A tryptophan on one of the target's helices marked the binding site, a largely helical surface rich in aromatic and aliphatic side chains. The target was a DUF924 domain-containing protein, and the binder was a 94-residue minibinder.

Target sequence: MAAYEDARADKMEQWKQQPESALALAILFDQFPRNMFRGSPRSFESDGLARDVAAQALDHDFDRQLSPEQRQFFYLPFMHSENLNDQKRCVDLYEKLGDEFASDFARQHHDIIERFGRFPHRNQVLGRDTTLEEAEFLKDHAGF

Starting binder: MRSSSSLLGFGIEDLTAEELRKILDLFYEVRQVLTRVFRSNSPEVREMVREYRRLRERLENAGEEELEEIAEDIEEWIDFVLSYFGKLAMKYLQ

Co-folded model of the target and the binder:
């Protein structure tokens, strides 16, 4: 048992060492729980791991070794963060990519975190009380 | 608006054909990366490729009245890709 778990940990660490496998980890940590655990707080449980993989990959310039389409999956973990500095980083990354469609979504996420410090759309799933201002916002912003 | 937030952090209803094509191609890249990393050659992976080609062709020939249905089918295809590879990855997460 212990040797098996060590081998799995070693394999995941190996994946972080190359651009494509690091990208796969970021996708799996960021996208898979949202797909598998819809309607549950578990949708977000691996978000921190996704950001850690993405940050390490960006520190090594792995995104520059990938296509513009692929590198966006290193940026998505920051777009999903409720930390304002992560949101600012995300906007900068998408604007440098030069895709106005994606940049607009990054700015929308940033503006929500700048305004509320969190994503009001997650309040119900996370058991957080929604403020009056957030409730008014949600009337006109059904998705995110 | 389940389609708008659960998979991508943004919705794909009400998008133009060009925007839908960008999203479809983006997740085709996801499928390619995951296929190589997991070294997968299953019937499901081959079906992912066939469905992508069908969706891509439908988008190229679509009028505006067809886009909502195509967007729904794109979301289903993305769910298929992520669900398949998510199940393969479960051992590495847990």
């Amino acid at each position: 048992m212990a040797a098996y778990e060590d081998a799995r940990a070693d394999k995941m660490e190996q994946w972080k060492q190359q651009p494509e496998s690091a990208l796969a980890l970021a996708i799996l940590f960021d996208q898979f729980p949202r797909n598998m655990f819809r309607g549950s707080p578990r949708s977000f449980e691996s978000d921190g791991l996704a950001r850690d993989v993405a940050a390490q990959a960006l520190d090594h310039d792995f995104d520059r070794q990938l296509s513009p389409e692929q590198r966006q999956f290193f940026y998505l973990p920051f777009m999903h963060s409720e930390n304002l500095n992560d949101q600012k980083r995300c906007v900068d990354l998408y604007e440098k990519l030069g895709d106005e469609f994606a940049s607009d979504f990054a700015r929308q996420h940033h503006d929500i975190i700048e305004r509320f410090g969190r994503f009001p759309h997650r309040n119900q799933v996370l058991g957080r009380d929604t403020t009056l201002e957030e409730a008014e916002f949600l009337k006109d912003h059904a998705g995110f | 608006m389940r389609s708008s937030s659960s998979l991508l952090g943004f919705g794909i209803e009400d998008l133009t054909a060009e925007e839908l094509r960008k999203i479809l191609d983006l997740f085709y890249e996801v499928r390619q990366v995951l296929t190589r990393v997991f070294r997968s050659n299953s019937p499901e992976v081959r079906e992912m490729v066939r469905e992508y080609r069908r969706l891509r062709e439908r988008l190229e020939n679509a009028g505006e009245e067809e886009l909502e249905e195509i967007a729904e089918d794109i979301e289903e295809w993305i769910d298929f890709v992520l669900s398949y590879f998510g199940k393969l990855a479960m051992k590495y997460l847990q």

Every structure and binding outcome here was estimated by computation, and none was measured. In the starting model, the binder met the target with its N-terminal loop and its first and third helices, and both helices reached that tryptophan, Trp15. Each step made one substitution in the parent, meaning the best design so far.

The binder bearing F85I was predicted to underperform the parent. Phe85, on the third helix, had only grazed target Leu28, yet the isoleucine variant could not be placed reliably on the target. So light a contact did not explain the loss, though the ring may have supported the binder's own fold.

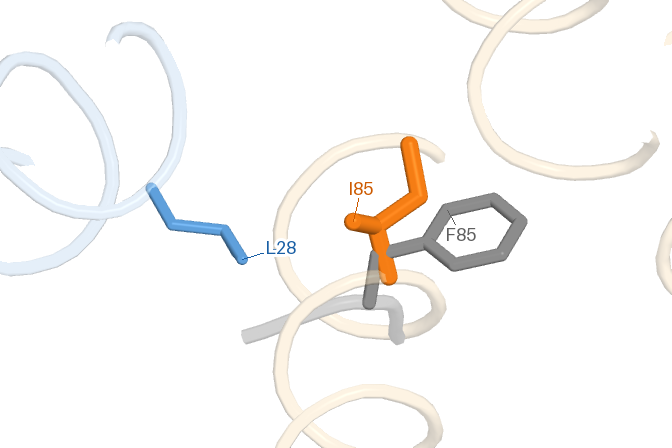
F85I beside target Leu28, with the old side chain in gray, the new one in orange and the target in blue. In every panel, a dashed line is a polar contact in that particular model; a bond that most other predictions lack is treated as absent in the text.

With K22T, the binder appeared in the model to bind just as tightly. Lys22, on the first helix, had brushed target Asp99, whereas threonine kept no steady contact. The opposite charges had probably contributed little, and the parent was retained.

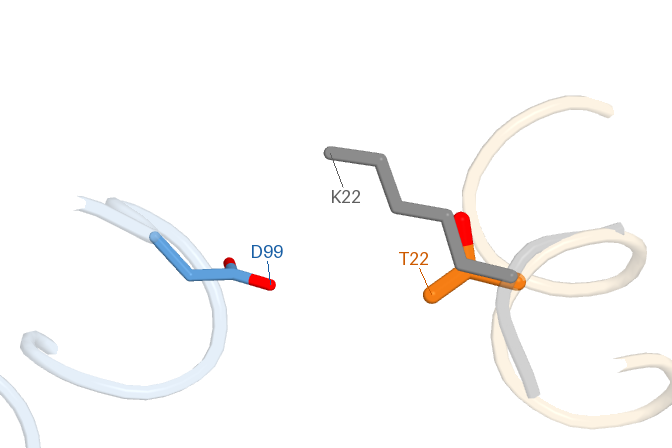
K22T shown with target Asp99.

For E29R, the computed verdict was weaker binding. Glu29, on the first helix, had rested against target Gln70 and hydrogen-bonded to it, while arginine gave no dependable pose. Replacing a negative hydrogen-bond acceptor with a longer, positive donor may have spoiled that fit.

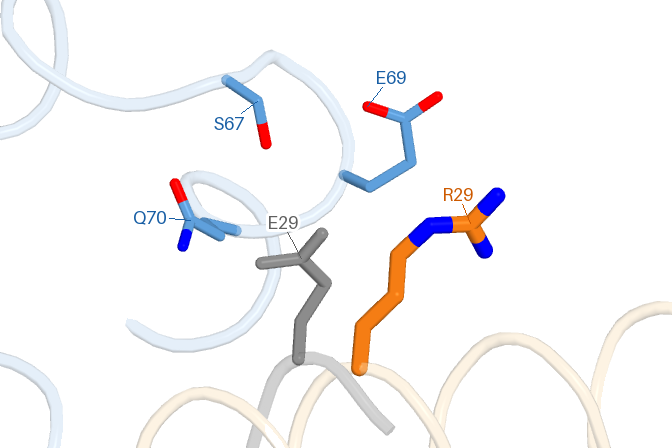
E29R with target Ser67, Glu69 and Gln70.

The L93N variant's predicted affinity was lower than the parent's. Leu93, near the end of the third helix, had made only glancing contact with target Arg8, and with asparagine the binding pose became uncertain. The loss of nonpolar surface may have mattered, but that contact alone did not account for it.

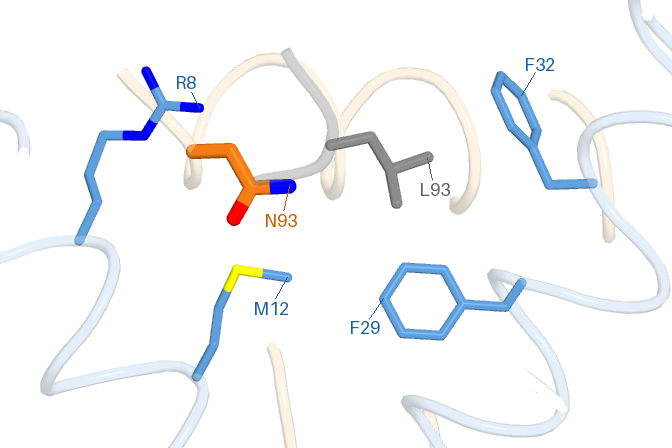
L93N laid onto the parent's pose, with target Arg8, Met12, Phe29 and Phe32.

Incorporating K91N was not expected to alter affinity. Neither lysine nor asparagine at this third-helix position engaged the target steadily. A backbone hydrogen bond appeared between binder Gln94 and target Tyr4, but it brought no evident benefit, and the substitution was not kept.

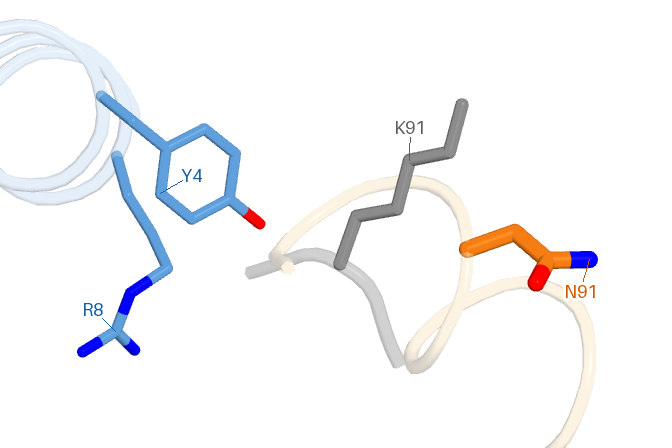
K91N with target Tyr4 and Arg8.

The binder carrying F10I performed like the parent in the calculations. In the loop, Phe10 had leaned on target Phe105. Isoleucine preserved that contact and also reached target Phe144, while binder Glu29 stopped packing against target Gln70. An aromatic ring therefore seemed dispensable here, although with no net gain Phe10 stayed.

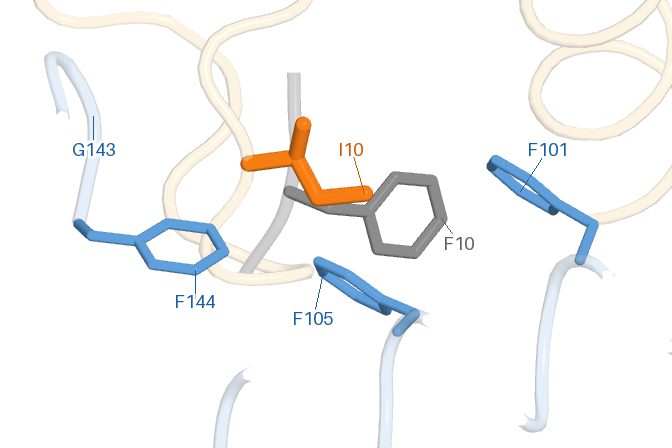
F10I among target Phe101, Phe105, Gly143 and Phe144.

With K91E, the modelled binder held the target about as tightly as before. Glutamate, like lysine, found no lasting partner, and the packing of binder Glu29 against target Gln70 again lapsed. Since positive, neutral and negative side chains all fared alike, position 91 probably lay outside the working interface.

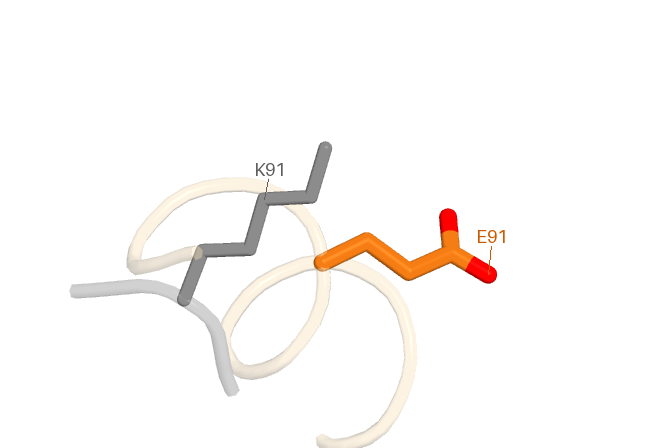
K91E with the parent laid onto the new pose and no target residue close enough to draw.

The prediction for S83Q was unchanged binding. Ser83, on the third helix, had hydrogen-bonded to target Asn35, which the longer glutamine merely skimmed. That bond apparently added little, as often happens when water can satisfy the same polar groups.

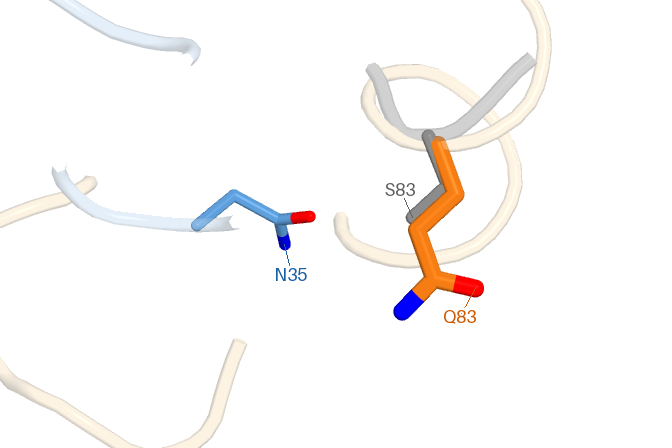
S83Q beside target Asn35.

The computed affinity of the L93Y variant fell below the parent's. Leucine's light touch on target Arg8 gave way to a complex with no well-defined arrangement. Both a small amide and a large phenol had now fared worse, suggesting that the position preferred leucine's shape and aliphatic character.

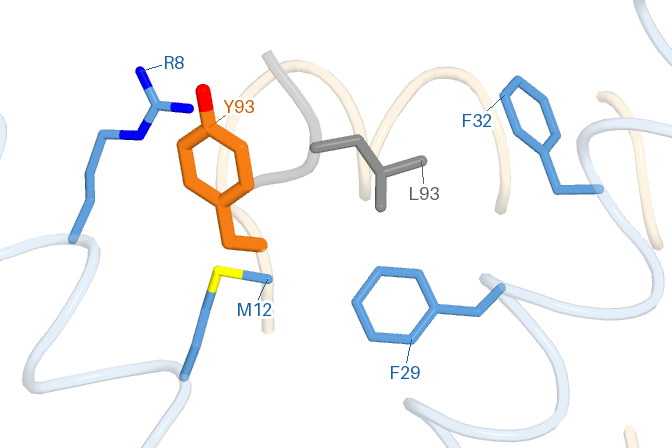
L93Y laid onto the parent's pose, with target Arg8, Met12, Phe29 and Phe32.

Introducing L34E was predicted to reduce affinity sharply. Leu34, on the first helix, had sat against target Ala24, in a nonpolar stretch that included Ile27 and Leu28. The glutamate variant had no convincing pose, plausibly because burying a carboxylate strips away its water, and this patch offered nothing in return.

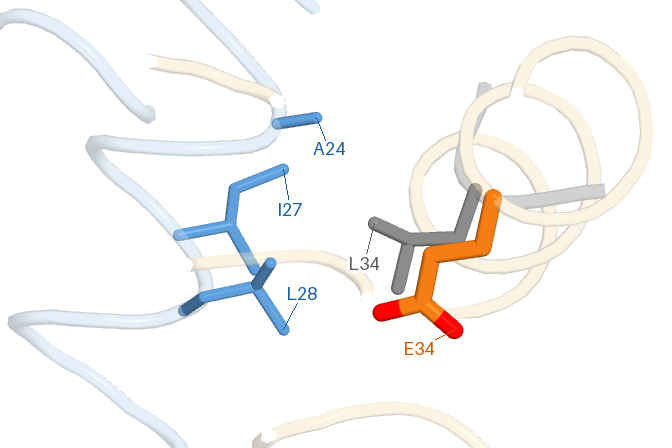
L34E laid onto the parent's pose, with target Ala24, Ile27 and Leu28.

The binder bearing F27L underperformed the parent in the prediction. Phe27, on the first helix, had met the ring of target Phe73, whereas leucine left the binder's placement unresolved. Hydrophobicity alone was seemingly insufficient, and the broad aromatic face may have been what counted.

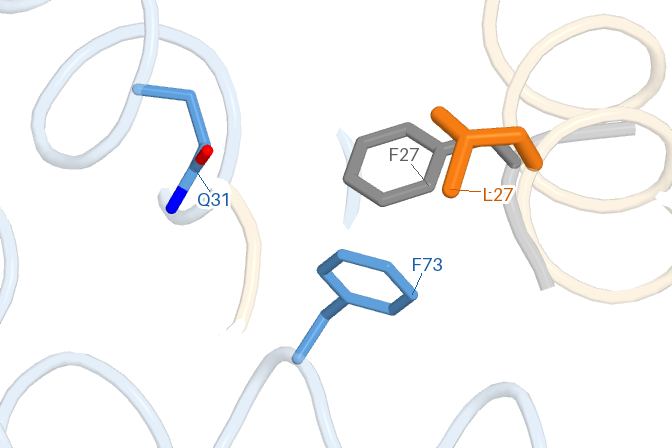
F27L with target Gln31 and Phe73.

With F10L, the binder was computed to bind less tightly. Phe10 had contacted target Phe105, but no trustworthy pose emerged for leucine. Because isoleucine, of the same size, had been tolerated, neither lost volume nor lost aromaticity was enough to explain this. Where the side chain branched may have mattered.

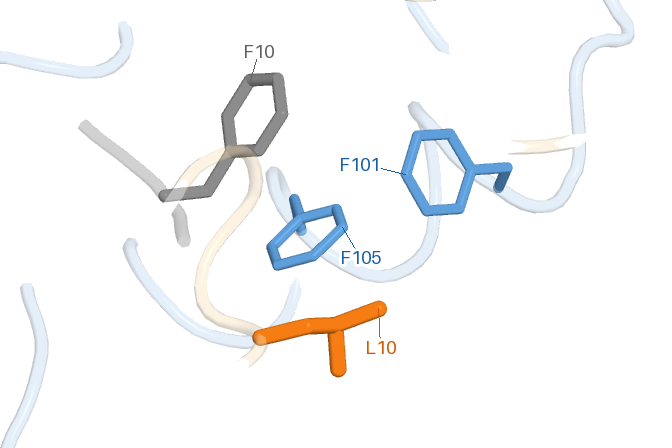
F10L laid onto the parent's pose, with target Phe101 and Phe105.

For V30T, the calculation indicated weakened binding. Val30, on the first helix, had nestled against target Ile27 and Phe73. Threonine kept the branched shape while exchanging a methyl for a hydroxyl, and the model no longer settled on a clear pose. That hydroxyl may have been held in an unfavorable spot.

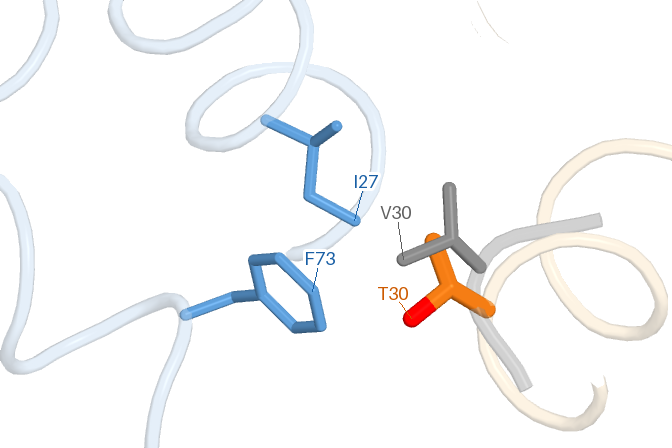
V30T with target Ile27 and Phe73.

The V30S variant's predicted affinity was higher, and it became the parent. Serine kept the contact with target Phe73 and gave up Ile27, while binder Val33 gained contact with target Glu20. Serine is also polar, so polarity alone could not explain threonine's result. A smaller, unbranched side chain perhaps had more freedom to orient its hydroxyl and let the helix settle.

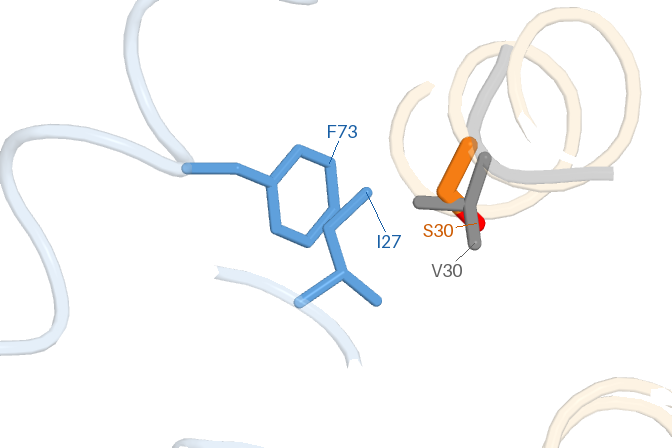
V30S with target Ile27 and Phe73.

Adding I23M to this parent was expected to leave affinity unchanged. Ile23, on the first helix, had lain against target Phe101. The more flexible methionine made no persistent contact, while binder Val37 picked up target Ser21. These shifts may have offset each other, and Ile23 was retained.

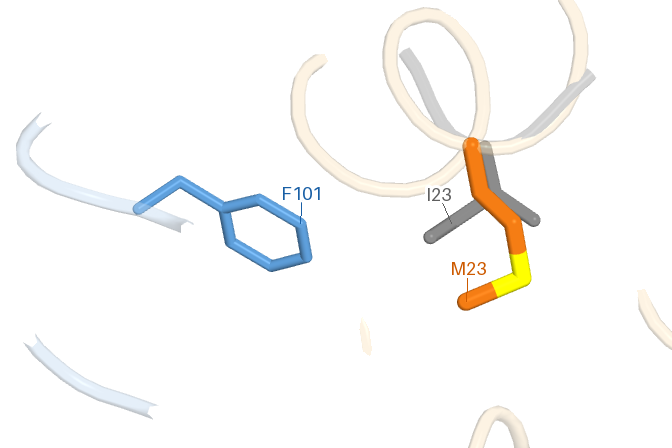
I23M beside target Phe101.

The binder bearing L8Y was predicted to outperform the parent by a wide margin, and it was carried forward. Leu8, in the loop, had only brushed target Gln31 and His80. Tyrosine lodged among target Leu76, Met79, Phe101, Ala102 and Phe105, hydrogen-bonded to Gln72 and made a backbone hydrogen bond to His109.

The neighboring binder residue, Leu7, also gained contacts with target Phe73 and Leu76 and a backbone hydrogen bond to His80. Tyrosine probably suited this pocket because its ring filled nonpolar space while its hydroxyl found a polar partner, anchoring the surrounding loop.

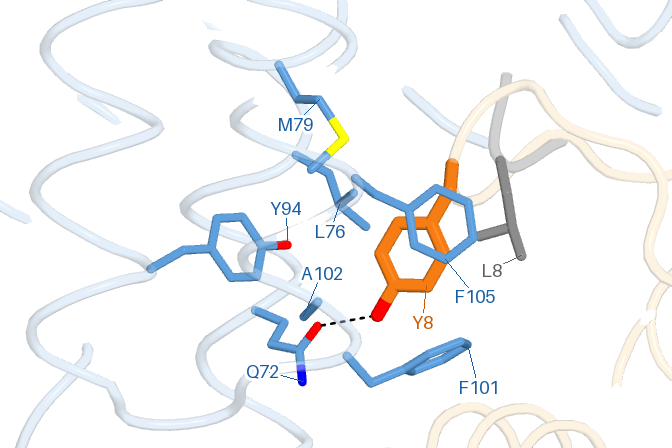
L8Y among target Gln72, Leu76, Met79, Tyr94, Phe101, Ala102 and Phe105.

With A89L, the modelled binder bound more tightly still and became the parent. Ala89, on the third helix, had reached only target Leu28, whereas leucine also met Trp15, Leu25 and Phe29. Binder Leu34 and Phe85 closed in on target Leu28, and binder Gly11 formed a backbone-to-backbone hydrogen bond with target Gly143.

In exchange, binder Glu29 lost a backbone hydrogen bond to target Gln70, and binder Leu93 parted from target Lys11 and Trp15. Filling the hydrophobic space left by alanine apparently outweighed those losses.

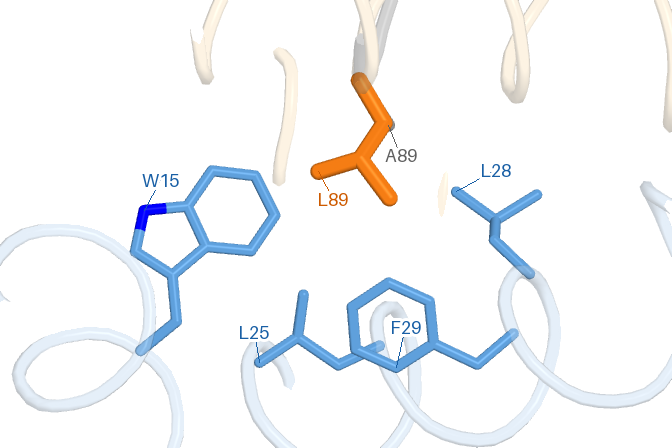
A89L among target Trp15, Leu25, Leu28 and Phe29.

For S83D, predicted binding was about the same, and the parent stood. By now Ser83 only grazed target Phe32 and Asn35. Aspartate kept just the faint Phe32 contact, while binder Leu93 gained a backbone hydrogen bond to target Arg8. As with glutamine, the result suggested that little depended on this side chain.

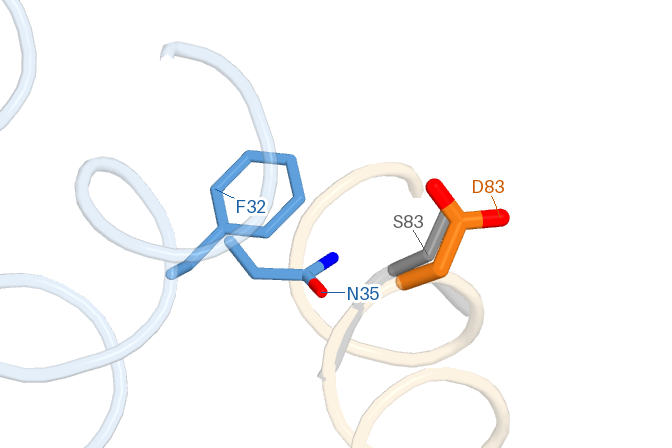
S83D with target Phe32 and Asn35.

The best design overall combined V30S, L8Y and A89L. It was predicted to bind far better than the starting binder, and its interface was modelled with confidence.

Final binder: MRSSSSLYGFGIEDLTAEELRKILDLFYESRQVLTRVFRSNSPEVREMVREYRRLRERLENAGEEELEEIAEDIEEWIDFVLSYFGKLLMKYLQ

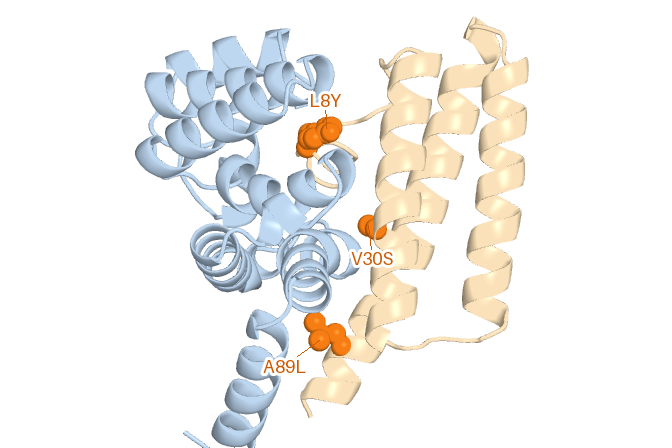
The final complex, with the target in pale blue, the binder in pale orange and the side chains changed by L8Y, V30S and A89L as orange spheres.

Taken together, the predictions favored a binder that filled the target's hydrophobic pockets. The largest gain came from tyrosine at binder position 8, with its ring near target Leu76 and Phe105 and a hydrogen bond to Gln72. Position 89 benefited from a larger aliphatic side chain, leucine, beside target Trp15 and Leu28. Along the binder's first helix, the preferred residues were an aromatic Phe27 and a small Ser30 against target Phe73, and a nonpolar Leu34 against target Ala24 and Leu28. The final model also placed binder Val37, Phe38 and Tyr92 around target Trp15, with salt bridges from binder Arg36 to target Glu20 and from binder Asp79 to target Arg38, though no step tested these.

The predictions argued most strongly against a negative charge at binder position 34. They also disfavored arginine at 29, threonine at 30, leucine at 10 or 27, isoleucine at 85, and asparagine or tyrosine at 93, so neither a conservative swap nor a light contact guaranteed a harmless substitution. Positions 22, 23, 83 and 91 tolerated the replacements tried but offered no predicted gain.